# Antibody substitutions at the surface of an SCP2 domain

The target is an SCP2 domain-containing protein from Bacillota, possibly one domain of it: MGAYRDAQHLIDILSTLAERAKRSDAARGLREAGLVVAFVYHNPDVTVLMDGRTPTPDGSYMTMSFDTLGPKPDVTFEQSADVGHQFWQGKLNVPAALARGQVKARGAIAKALKLLPLLPALYETYREVLRERGEEAMLG

The starting binder is an antibody Fv: VH: QVQLKQSGPGLVQPSQSLSITCTVSGFSLTDHDVHWVRQSPGKGLEWLGLILIFGIKAYSPAFISRLSISEDNSKSQVFFKMNSLQADDTAIYFCARDTEDEEVYFLDYWGQGTSVTVSS VL: DIVMTQSQKFMSTTVGDRVSITCKASQNIDNFLAWYQQKPGQSPKLLIYSASKRHTGVPDRFTGSGSGTDFTLTISNMQSEDLADYFCQQSYTGPPLTFGGGTKLEIK

Co-folded model of the target and the binder:
Amino acid sequence: MGAYRDAQHLIDILSTLAERAKRSDAARGLREAGLVVAFVYHNPDVTVLMDGRTPTPDGSYMTMSFDTLGPKPDVTFEQSADVGHQFWQGKLNVPAALARGQVKARGAIAKALKLLPLLPALYETYREVLRERGEEAMLG
Amino acid sequence: QVQLKQSGPGLVQPSQSLSITCTVSGFSLTDHDVHWVRQSPGKGLEWLGLILIFGIKAYSPAFISRLSISEDNSKSQVFFKMNSLQADDTAIYFCARDTEDEEVYFLDYWGQGTSVTVSS
Amino acid sequence: DIVMTQSQKFMSTTVGDRVSITCKASQNIDNFLAWYQQKPGQSPKLLIYSASKRHTGVPDRFTGSGSGTDFTLTISNMQSEDLADYFCQQSYTGPPLTFGGGTKLEIK
Repeated sequence: MGAYRDAQHLIDILSTLAERAKRSDAARGLREAGLVVAFVYHNPDVTVLMDGRTPTPDGSYMTMSFDTLGPKPDVTFEQSADVGHQFWQGKLNVPAALARGQVKARGAIAKALKLLPLLPALYETYREVLRERGEEAMLG
Repeated sequence: QVQLKQSGPGLVQPSQSLSITCTVSGFSLTDHDVHWVRQSPGKGLEWLGLILIFGIKAYSPAFISRLSISEDNSKSQVFFKMNSLQADDTAIYFCARDTEDEEVYFLDYWGQGTSVTVSS
Repeated sequence: DIVMTQSQKFMSTTVGDRVSITCKASQNIDNFLAWYQQKPGQSPKLLIYSASKRHTGVPDRFTGSGSGTDFTLTISNMQSEDLADYFCQQSYTGPPLTFGGGTKLEIK
């Protein structure tokens, strides 16, 4: 049994995270690098696009979209949704996961990895989103 | 050196399916994305869809209900299938590779085209 | 969809002339524009990408310019082998990619 119940459950959680994170330091870092990052999740199957390149008139630094058309990703990461859940909690050693094949990637991997130091505030935000949605069983 | 070579039938009966195989050489499907574009006198060049690494696919909304794109990377092949063809689907169908510009999609090498006539 | 308009469907020219082909986008597309050349019976060939960058093997007489909504392909010192159809194409927000209707160069 995976952490997320289905694709919509994953989408609801990550879209809530994205709304809170759209002006975060991590989102600004994505914008300043001009990066578009794709996450291809399995079990459930969802493709997530984090767009730091397309202009946003509302002053946010990034948008997140799901299973849709968007700009060409600079880098794509492919992993199970459970691995993605560990990532968003700050529990995934990304270089080790790449070396072991737990995460597969193509493109500007080094540019994306330079943003990792900006993520710790988002890990706590992700846990807050889970608590507010009554998903305490997913924590850990 | 970079080549995209297309095969598939040129004459299709109405309501039947079109299948085209695009065999690539000089690059890997893990490094470049392949697009499908058709050209007709009435509508010009129309983008149909693409396939990216890790099973990402994007289809034009006008064709999404009847279009399927897949690949076999071990054979360097991309497969195009379109169902329920009608007379206005008569066109030349191309596969094309994106450029090495990783920010946007521009199509630097094209297959020779597959001329498809839907008899009526 | 972003509409790409090439208002001149035909242009008459002579060898040695300077020719300018225009393309207009229905919204800002920054520099995310390509130009293609297509000769009868052949596949399109990429000439210019990112509005102004020449693809490998494209002669210096082809130059691309513009940004935002208005773009120009210029052929200086037109040669007989440059007689072809020319198409613009955008990819600003990703798919769907959209193409202009084309401009055919003809001998005067």

Heavy- and light-chain residues carry the prefixes H: and L:, and target residues have none. Numbering is sequential along each chain.

The site combines strand residues (Val40, Thr47, Thr76, Glu78 and Lys104 to Arg106) with loop residues (Arg53 and Leu69 to Asp74). All structures and binding changes here are computed predictions, not measurements. The starting Fv, our initial working design, cannot be placed reliably on the target.

## H:F106A

With no dependable contacts to guide us, what follows from trimming H:Phe106 in CDR-H3 to alanine?

The calculation favors it, and it becomes the working design. H:Ala106 makes no consistent target contact, so the benefit may be indirect, perhaps through the loop's shape.

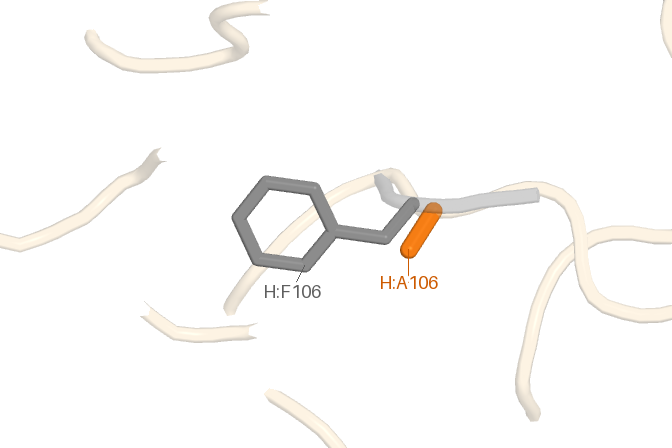
H:F106A, with the old side chain gray and the new one orange; target residues, blue in close-ups, are too distant to appear. These views use one predicted model apiece and draw its polar contacts as dashes; only those that persist from model to model count as bonds in the text.

## H:V104E and L:D30E

H:Val104 hydrogen-bonds to Lys72 through its backbone, while L:Asp30 in CDR-L1 has no regular partner. What does glutamate do at both positions?

The calculation is indifferent, and the working design stays. H:Glu104 keeps the bond, and L:Glu30 remains unengaged. H:Asp101 gains a backbone bond to Lys72, possibly offset as H:Glu102 nears the like-charged Asp74 and H:Leu52 leaves Leu69.

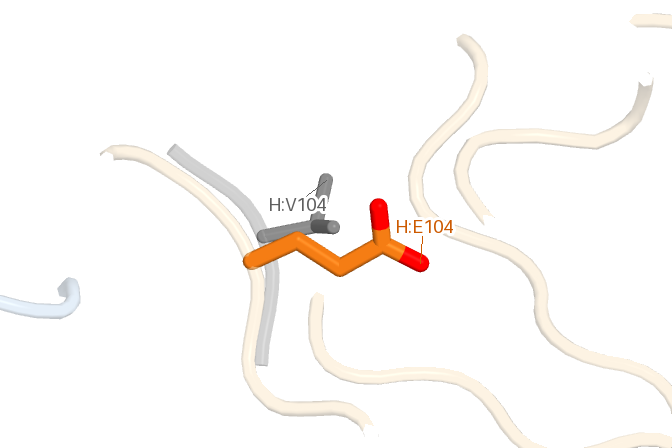
H:V104E, with no target residue near enough to draw.

## H:F54Y

H:Phe54 in CDR-H2 lies against Val40, Thr76, Glu78, Lys104 and Ala105. How does adding a hydroxyl play out?

It is strongly disfavored and is dropped. The Fv can no longer be placed reliably, which suggests that this patch accommodates a polar ring tip poorly.

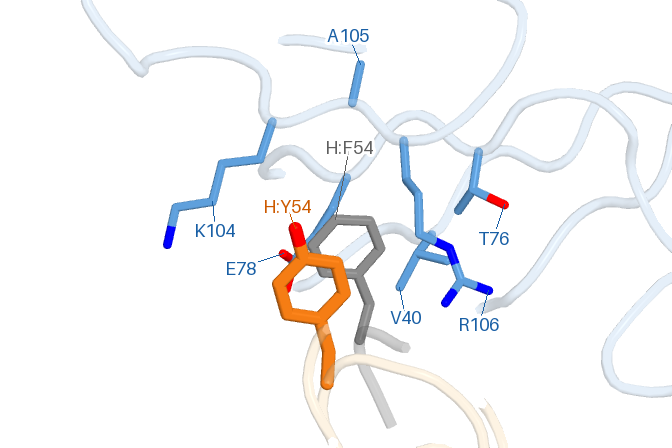
H:F54Y with target Val40, Thr76, Glu78 and Lys104 to Arg106.

## H:V104E

What if H:Val104, with its backbone bond to Lys72, becomes glutamate alone?

The prediction hardly moves, so valine stays. The bond persists, as expected of a main-chain interaction. Again H:Asp101 bonds to Lys72 while H:Glu102 approaches Asp74, effects that may cancel.

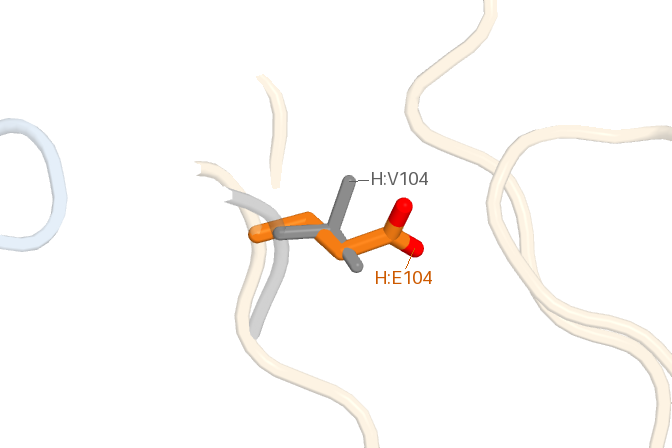
H:V104E, with no target residue in drawing range.

## H:I53M

H:Ile53 in CDR-H2 rests against Arg106. How does the longer, unbranched methionine compare?

The calculation disfavors it, and isoleucine is retained. No dependable binding arrangement emerges; the stiffer, branched side chain may help hold the loop against the strands.

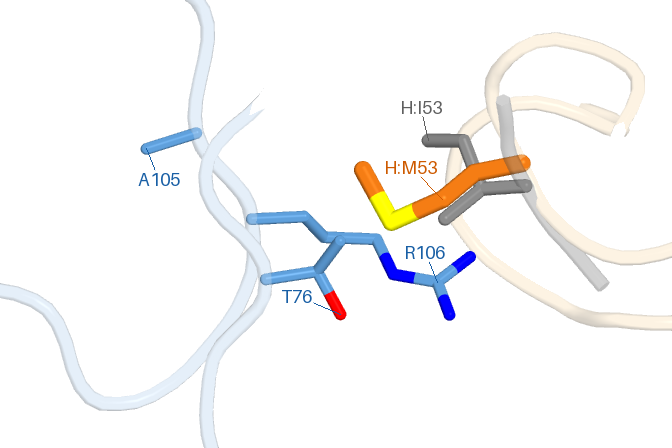
H:I53M with target Thr76, Ala105 and Arg106.

## H:E102V, H:V104E and L:T93G

H:Glu102 and H:Val104 both bond to Lys72 through their backbones, and L:Thr93 in CDR-L3 grazes Thr54, Gly70 and Pro71. What happens when the heavy-chain pair trade side chains and the threonine becomes glycine?

This design is favored, and all three substitutions carry forward. Both bonds survive, and L:Gly93 still brushes Gly70 and Pro71. Removing the acid at H:102 may avoid the repulsion with Asp74 suggested earlier, but no single substitution can take the credit.

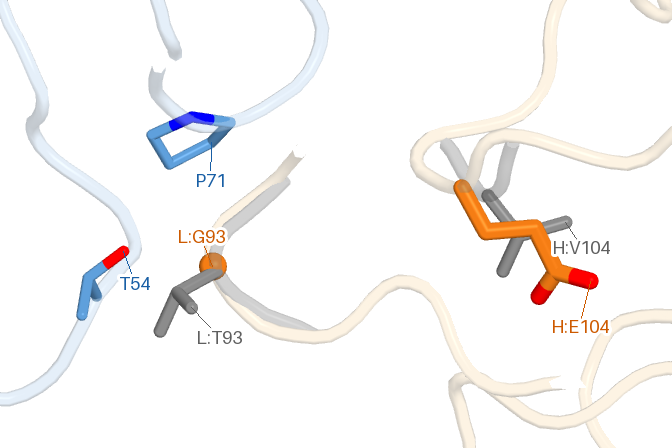
L:T93G and H:V104E with target Thr54 and Pro71.

## H:F54D

H:Phe54 still covers Val40, Thr76, Glu78, Lys104 and Ala105. What does a small acid do in its place?

Aspartate is strongly disfavored and is discarded, having left the Fv without a reliable placement. It probably sacrifices the ring's broad packing while bringing negative charge near Glu78.

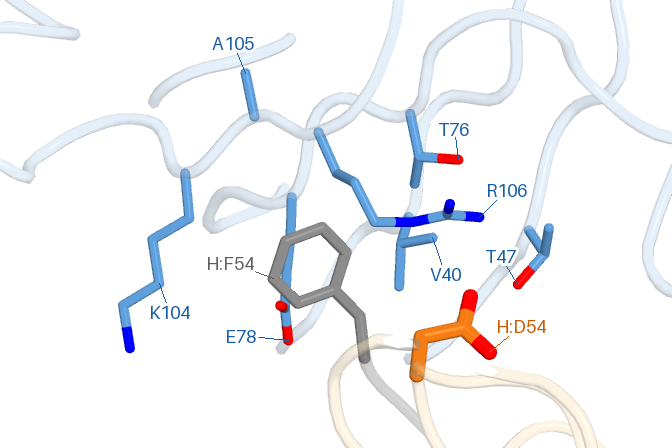
H:F54D with target Val40, Thr47, Thr76, Glu78 and Lys104 to Arg106.

## H:I53V and H:D98I

H:Ile53 leans on Arg106, and H:Asp98 in CDR-H3 forms a salt bridge with Lys72. What comes of shortening the first and making the second hydrophobic?

The calculation strongly disfavors the pair, and neither is kept. No trustworthy complex forms. Isoleucine cannot pair with the lysine's charge, a plausible cause, though the shorter valine may contribute.

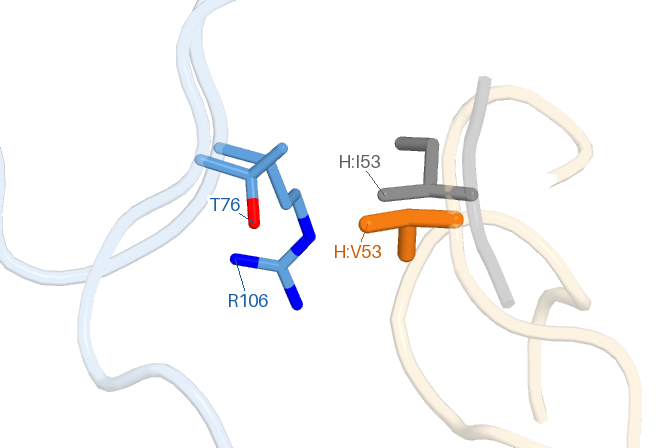
H:I53V with target Thr76 and Arg106.

## H:I56V and H:T99I

H:Ile56 in CDR-H2 contacts Val40, and the backbone of H:Thr99 in CDR-H3 bonds to Lys72. How do valine and isoleucine, respectively, fare?

They are favored and join the working design. H:Val56 meets both Val40 and Thr47, H:Ile99 keeps the backbone bond, and H:Leu52 now rests on Pro73. CDR-H2 may be seating more closely, although either substitution could be responsible.

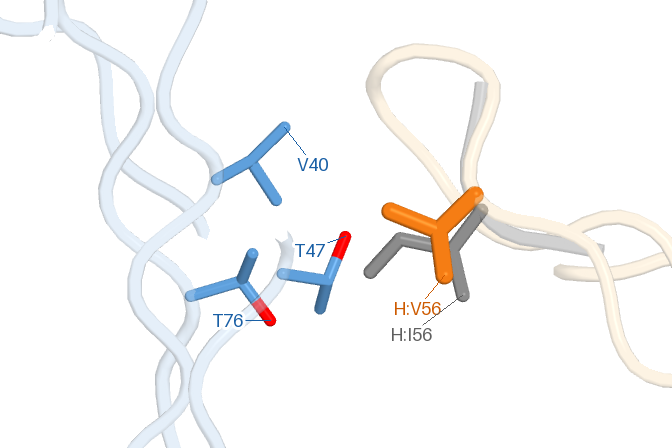
H:I56V with target Val40, Thr47 and Thr76.

## H:I53M, H:F54A and H:V102T

H:Ile53 now touches Thr76 and Arg106, H:Phe54 spans its strand patch, and H:Val102 makes a backbone bond to Lys72. Where do methionine, alanine and threonine take the design?

It is disfavored and set aside. H:Met53 additionally reaches Lys104 and Ala105, but H:Ala54 retains only Val40 and Glu78. H:Thr102 merely grazes Lys72, and H:Leu52 leaves Pro73. Methionine seems to cover some of the ring's ground without making up for these losses.

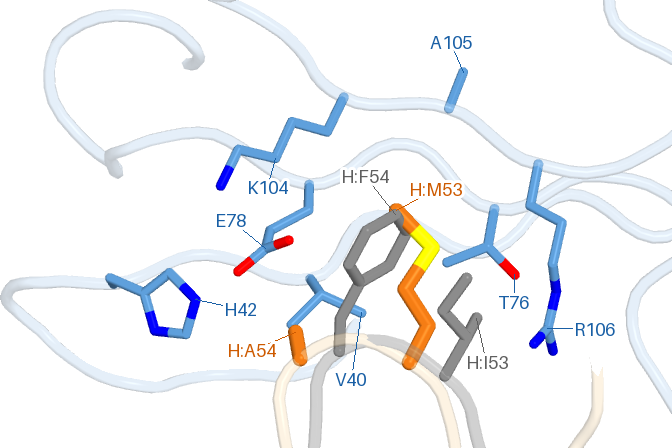
H:F54A and H:I53M with target Val40, His42, Thr76, Glu78 and Lys104 to Arg106.

## L:D30E

L:Asp30 has no consistent target contact. What does lengthening it by one carbon do?

The result is essentially neutral, and aspartate stays. L:Glu30 just reaches Pro55, apparently too lightly to matter.

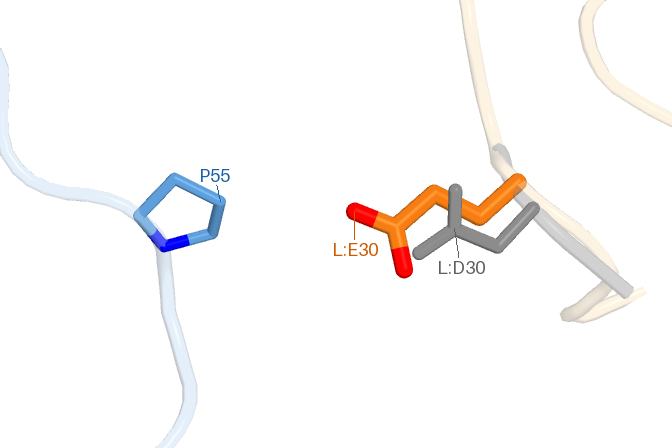
L:D30E with target Pro55.

## H:F54V, H:A58P and H:Y105W

H:Phe54 lies on the strands, H:Ala58 in CDR-H2 on Leu69, and H:Tyr105 in CDR-H3 on Lys72. What results from valine, proline and tryptophan here?

The calculation strongly disfavors this design, which is not adopted. The Fv shifts, leaving H:Val54 skimming Glu78 and H:Pro58 skimming Leu69. H:Leu52 loses Pro73, and H:Val102 loses its bond to Lys72.

H:Trp105 stays against Lys72 and bonds to the Leu69 backbone, the backbones of H:Leu29 and H:Leu52 bond to Arg106, and H:Ile53 meets Lys104. These new contacts apparently cannot replace those surrendered.

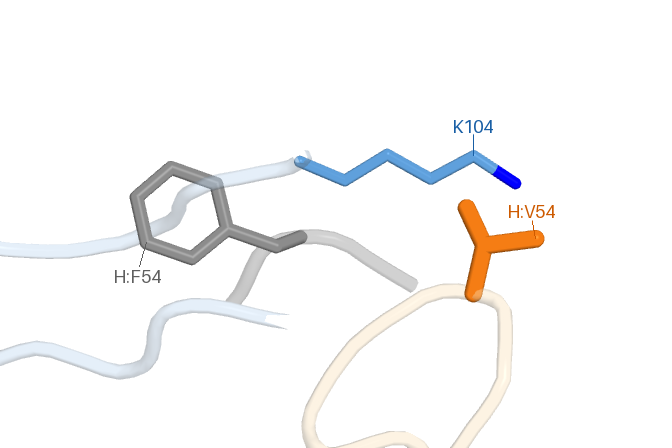
H:F54V with target Lys104, the old binder laid onto the new pose.

## H:L52D, H:V102K and L:G94S

H:Leu52 in CDR-H2 sits on Pro73, H:Val102 bonds to Lys72, and L:Gly94 in CDR-L3 brushes Gly70 and Pro71. How does this target loop receive an acid, a base and a serine?

The combination is strongly disfavored and goes no further. Without a reliable complex, the cause is uncertain: H:Lys102 might repel Lys72, or H:Asp52 might pack poorly on proline.

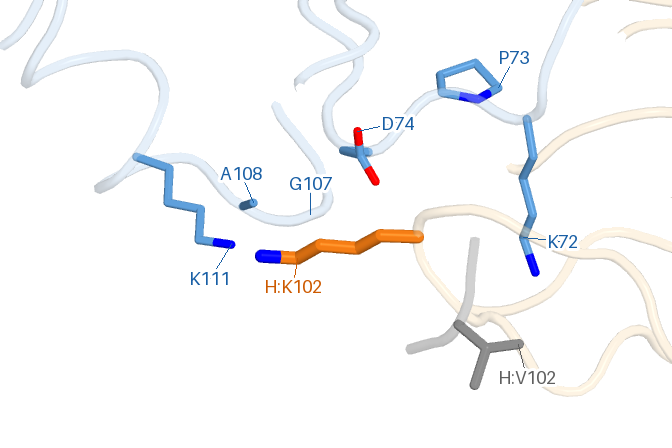
H:V102K laid onto the earlier design's pose, with target Lys72, Pro73, Asp74, Gly107, Ala108 and Lys111.

## H:L52K

What if H:Leu52, resting on Pro73, becomes lysine instead?

The calculation favors lysine, which enters the working design. It still lies against Pro73, plausibly using a long hydrocarbon stem that aspartate lacks, while H:Phe54 loses touch with Val40. These contacts do not explain the gain.

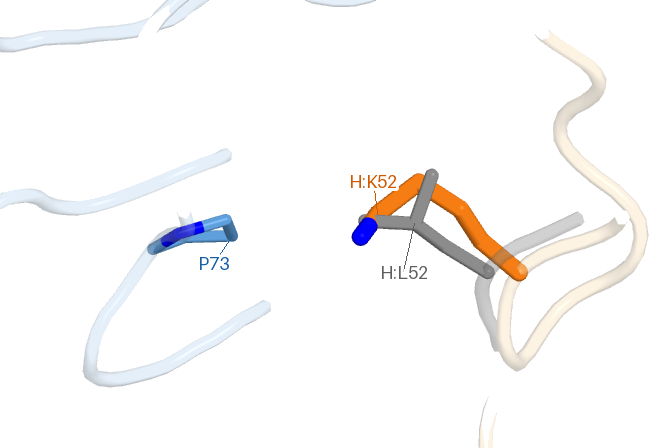
H:L52K with target Pro73.

## H:E103P and L:P95F

H:Glu103 in CDR-H3 packs against Arg53 and forms a salt bridge with it, while L:Pro95 in CDR-L3 contacts Leu69. What do proline and phenylalanine, respectively, bring?

The pair is disfavored, and the working design stands. H:Pro103 keeps the packing without the salt bridge; L:Phe95 contacts Leu69 and adds a backbone-to-backbone hydrogen bond. This design alone cannot separate their effects.

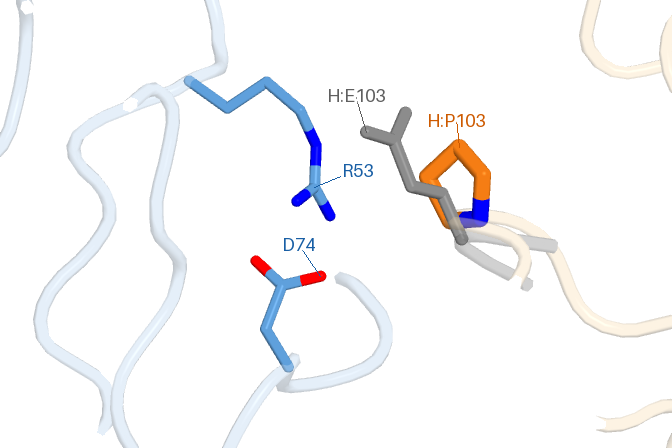
H:E103P with target Arg53 and Asp74.

## H:E103P

What happens when only H:Glu103, the salt-bridge partner of Arg53, becomes proline?

The calculation shows no clear preference, so glutamate remains. H:Pro103 only brushes Arg53 and Lys72, making the bridge look dispensable. The previous loss therefore probably involves L:P95F, alone or in combination, perhaps because proline shapes CDR-L3.

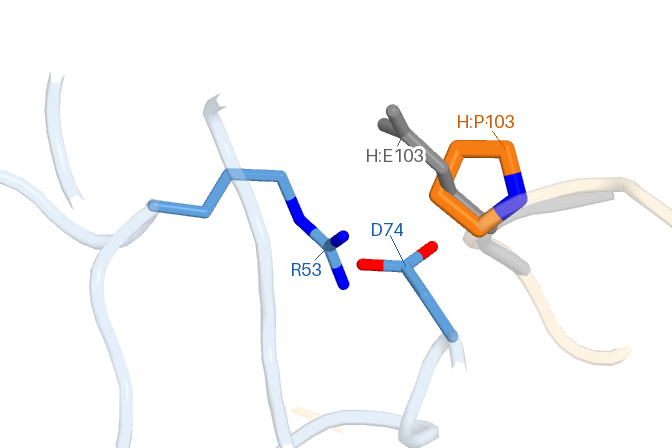
H:E103P beside target Arg53 and Asp74.

## L:D30E

L:Asp30 still lacks a steady partner. How does glutamate fare with H:Lys52 now present?

It is neither favored nor disfavored, and is left out. Its glancing contact with Pro55 again seems to add little.

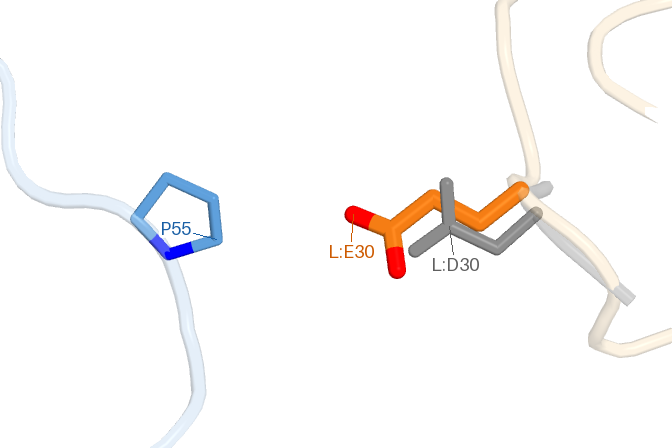
L:D30E beside target Pro55.

## The resulting design and what the target wants

The best design overall is strongly favored over the start and has a confidently predicted interface: VH: QVQLKQSGPGLVQPSQSLSITCTVSGFSLTDHDVHWVRQSPGKGLEWLGLIKIFGVKAYSPAFISRLSISEDNSKSQVFFKMNSLQADDTAIYFCARDIEDVEEYALDYWGQGTSVTVSS VL: DIVMTQSQKFMSTTVGDRVSITCKASQNIDNFLAWYQQKPGQSPKLLIYSASKRHTGVPDRFTGSGSGTDFTLTISNMQSEDLADYFCQQSYGGPPLTFGGGTKLEIK

It carries H:L52K, H:I56V, H:T99I, H:E102V, H:V104E, H:F106A and L:T93G.

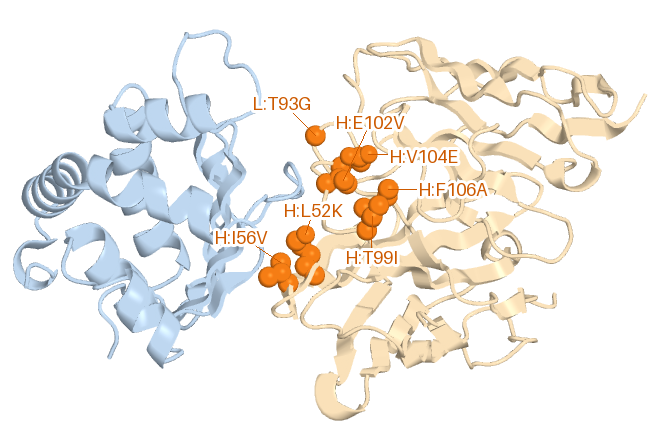
The final complex, with the target pale blue, the binder pale orange and side chains that differ from the start as orange spheres.

On the strands, the predictions favor hydrophobic packing from CDR-H2: phenylalanine at H:54 across Thr76, Glu78 and Lys104 to Arg106, isoleucine at H:53 against Arg106, and valine at H:56 on Val40. CDR-H1 also holds Arg106, through the backbone of H:Thr30 and a salt bridge from H:Asp31.

On the loops, they favor surrounding Lys72 with an acid at H:98, backbone bonds from H:102 and H:104, and an aromatic ring at H:105. Lysine is preferred at H:52 against Pro73, alanine at H:106, and probably proline at L:95 against Leu69. The H:Glu103 salt bridge and the length of the acid at L:30 matter little.

For predicted binding, avoid making H:54 polar or replacing H:Ile53 with methionine. Shrinking H:54, removing the H:98 acid, and introducing aspartate at H:52 or lysine at H:102 also look risky, though each appears only alongside other substitutions.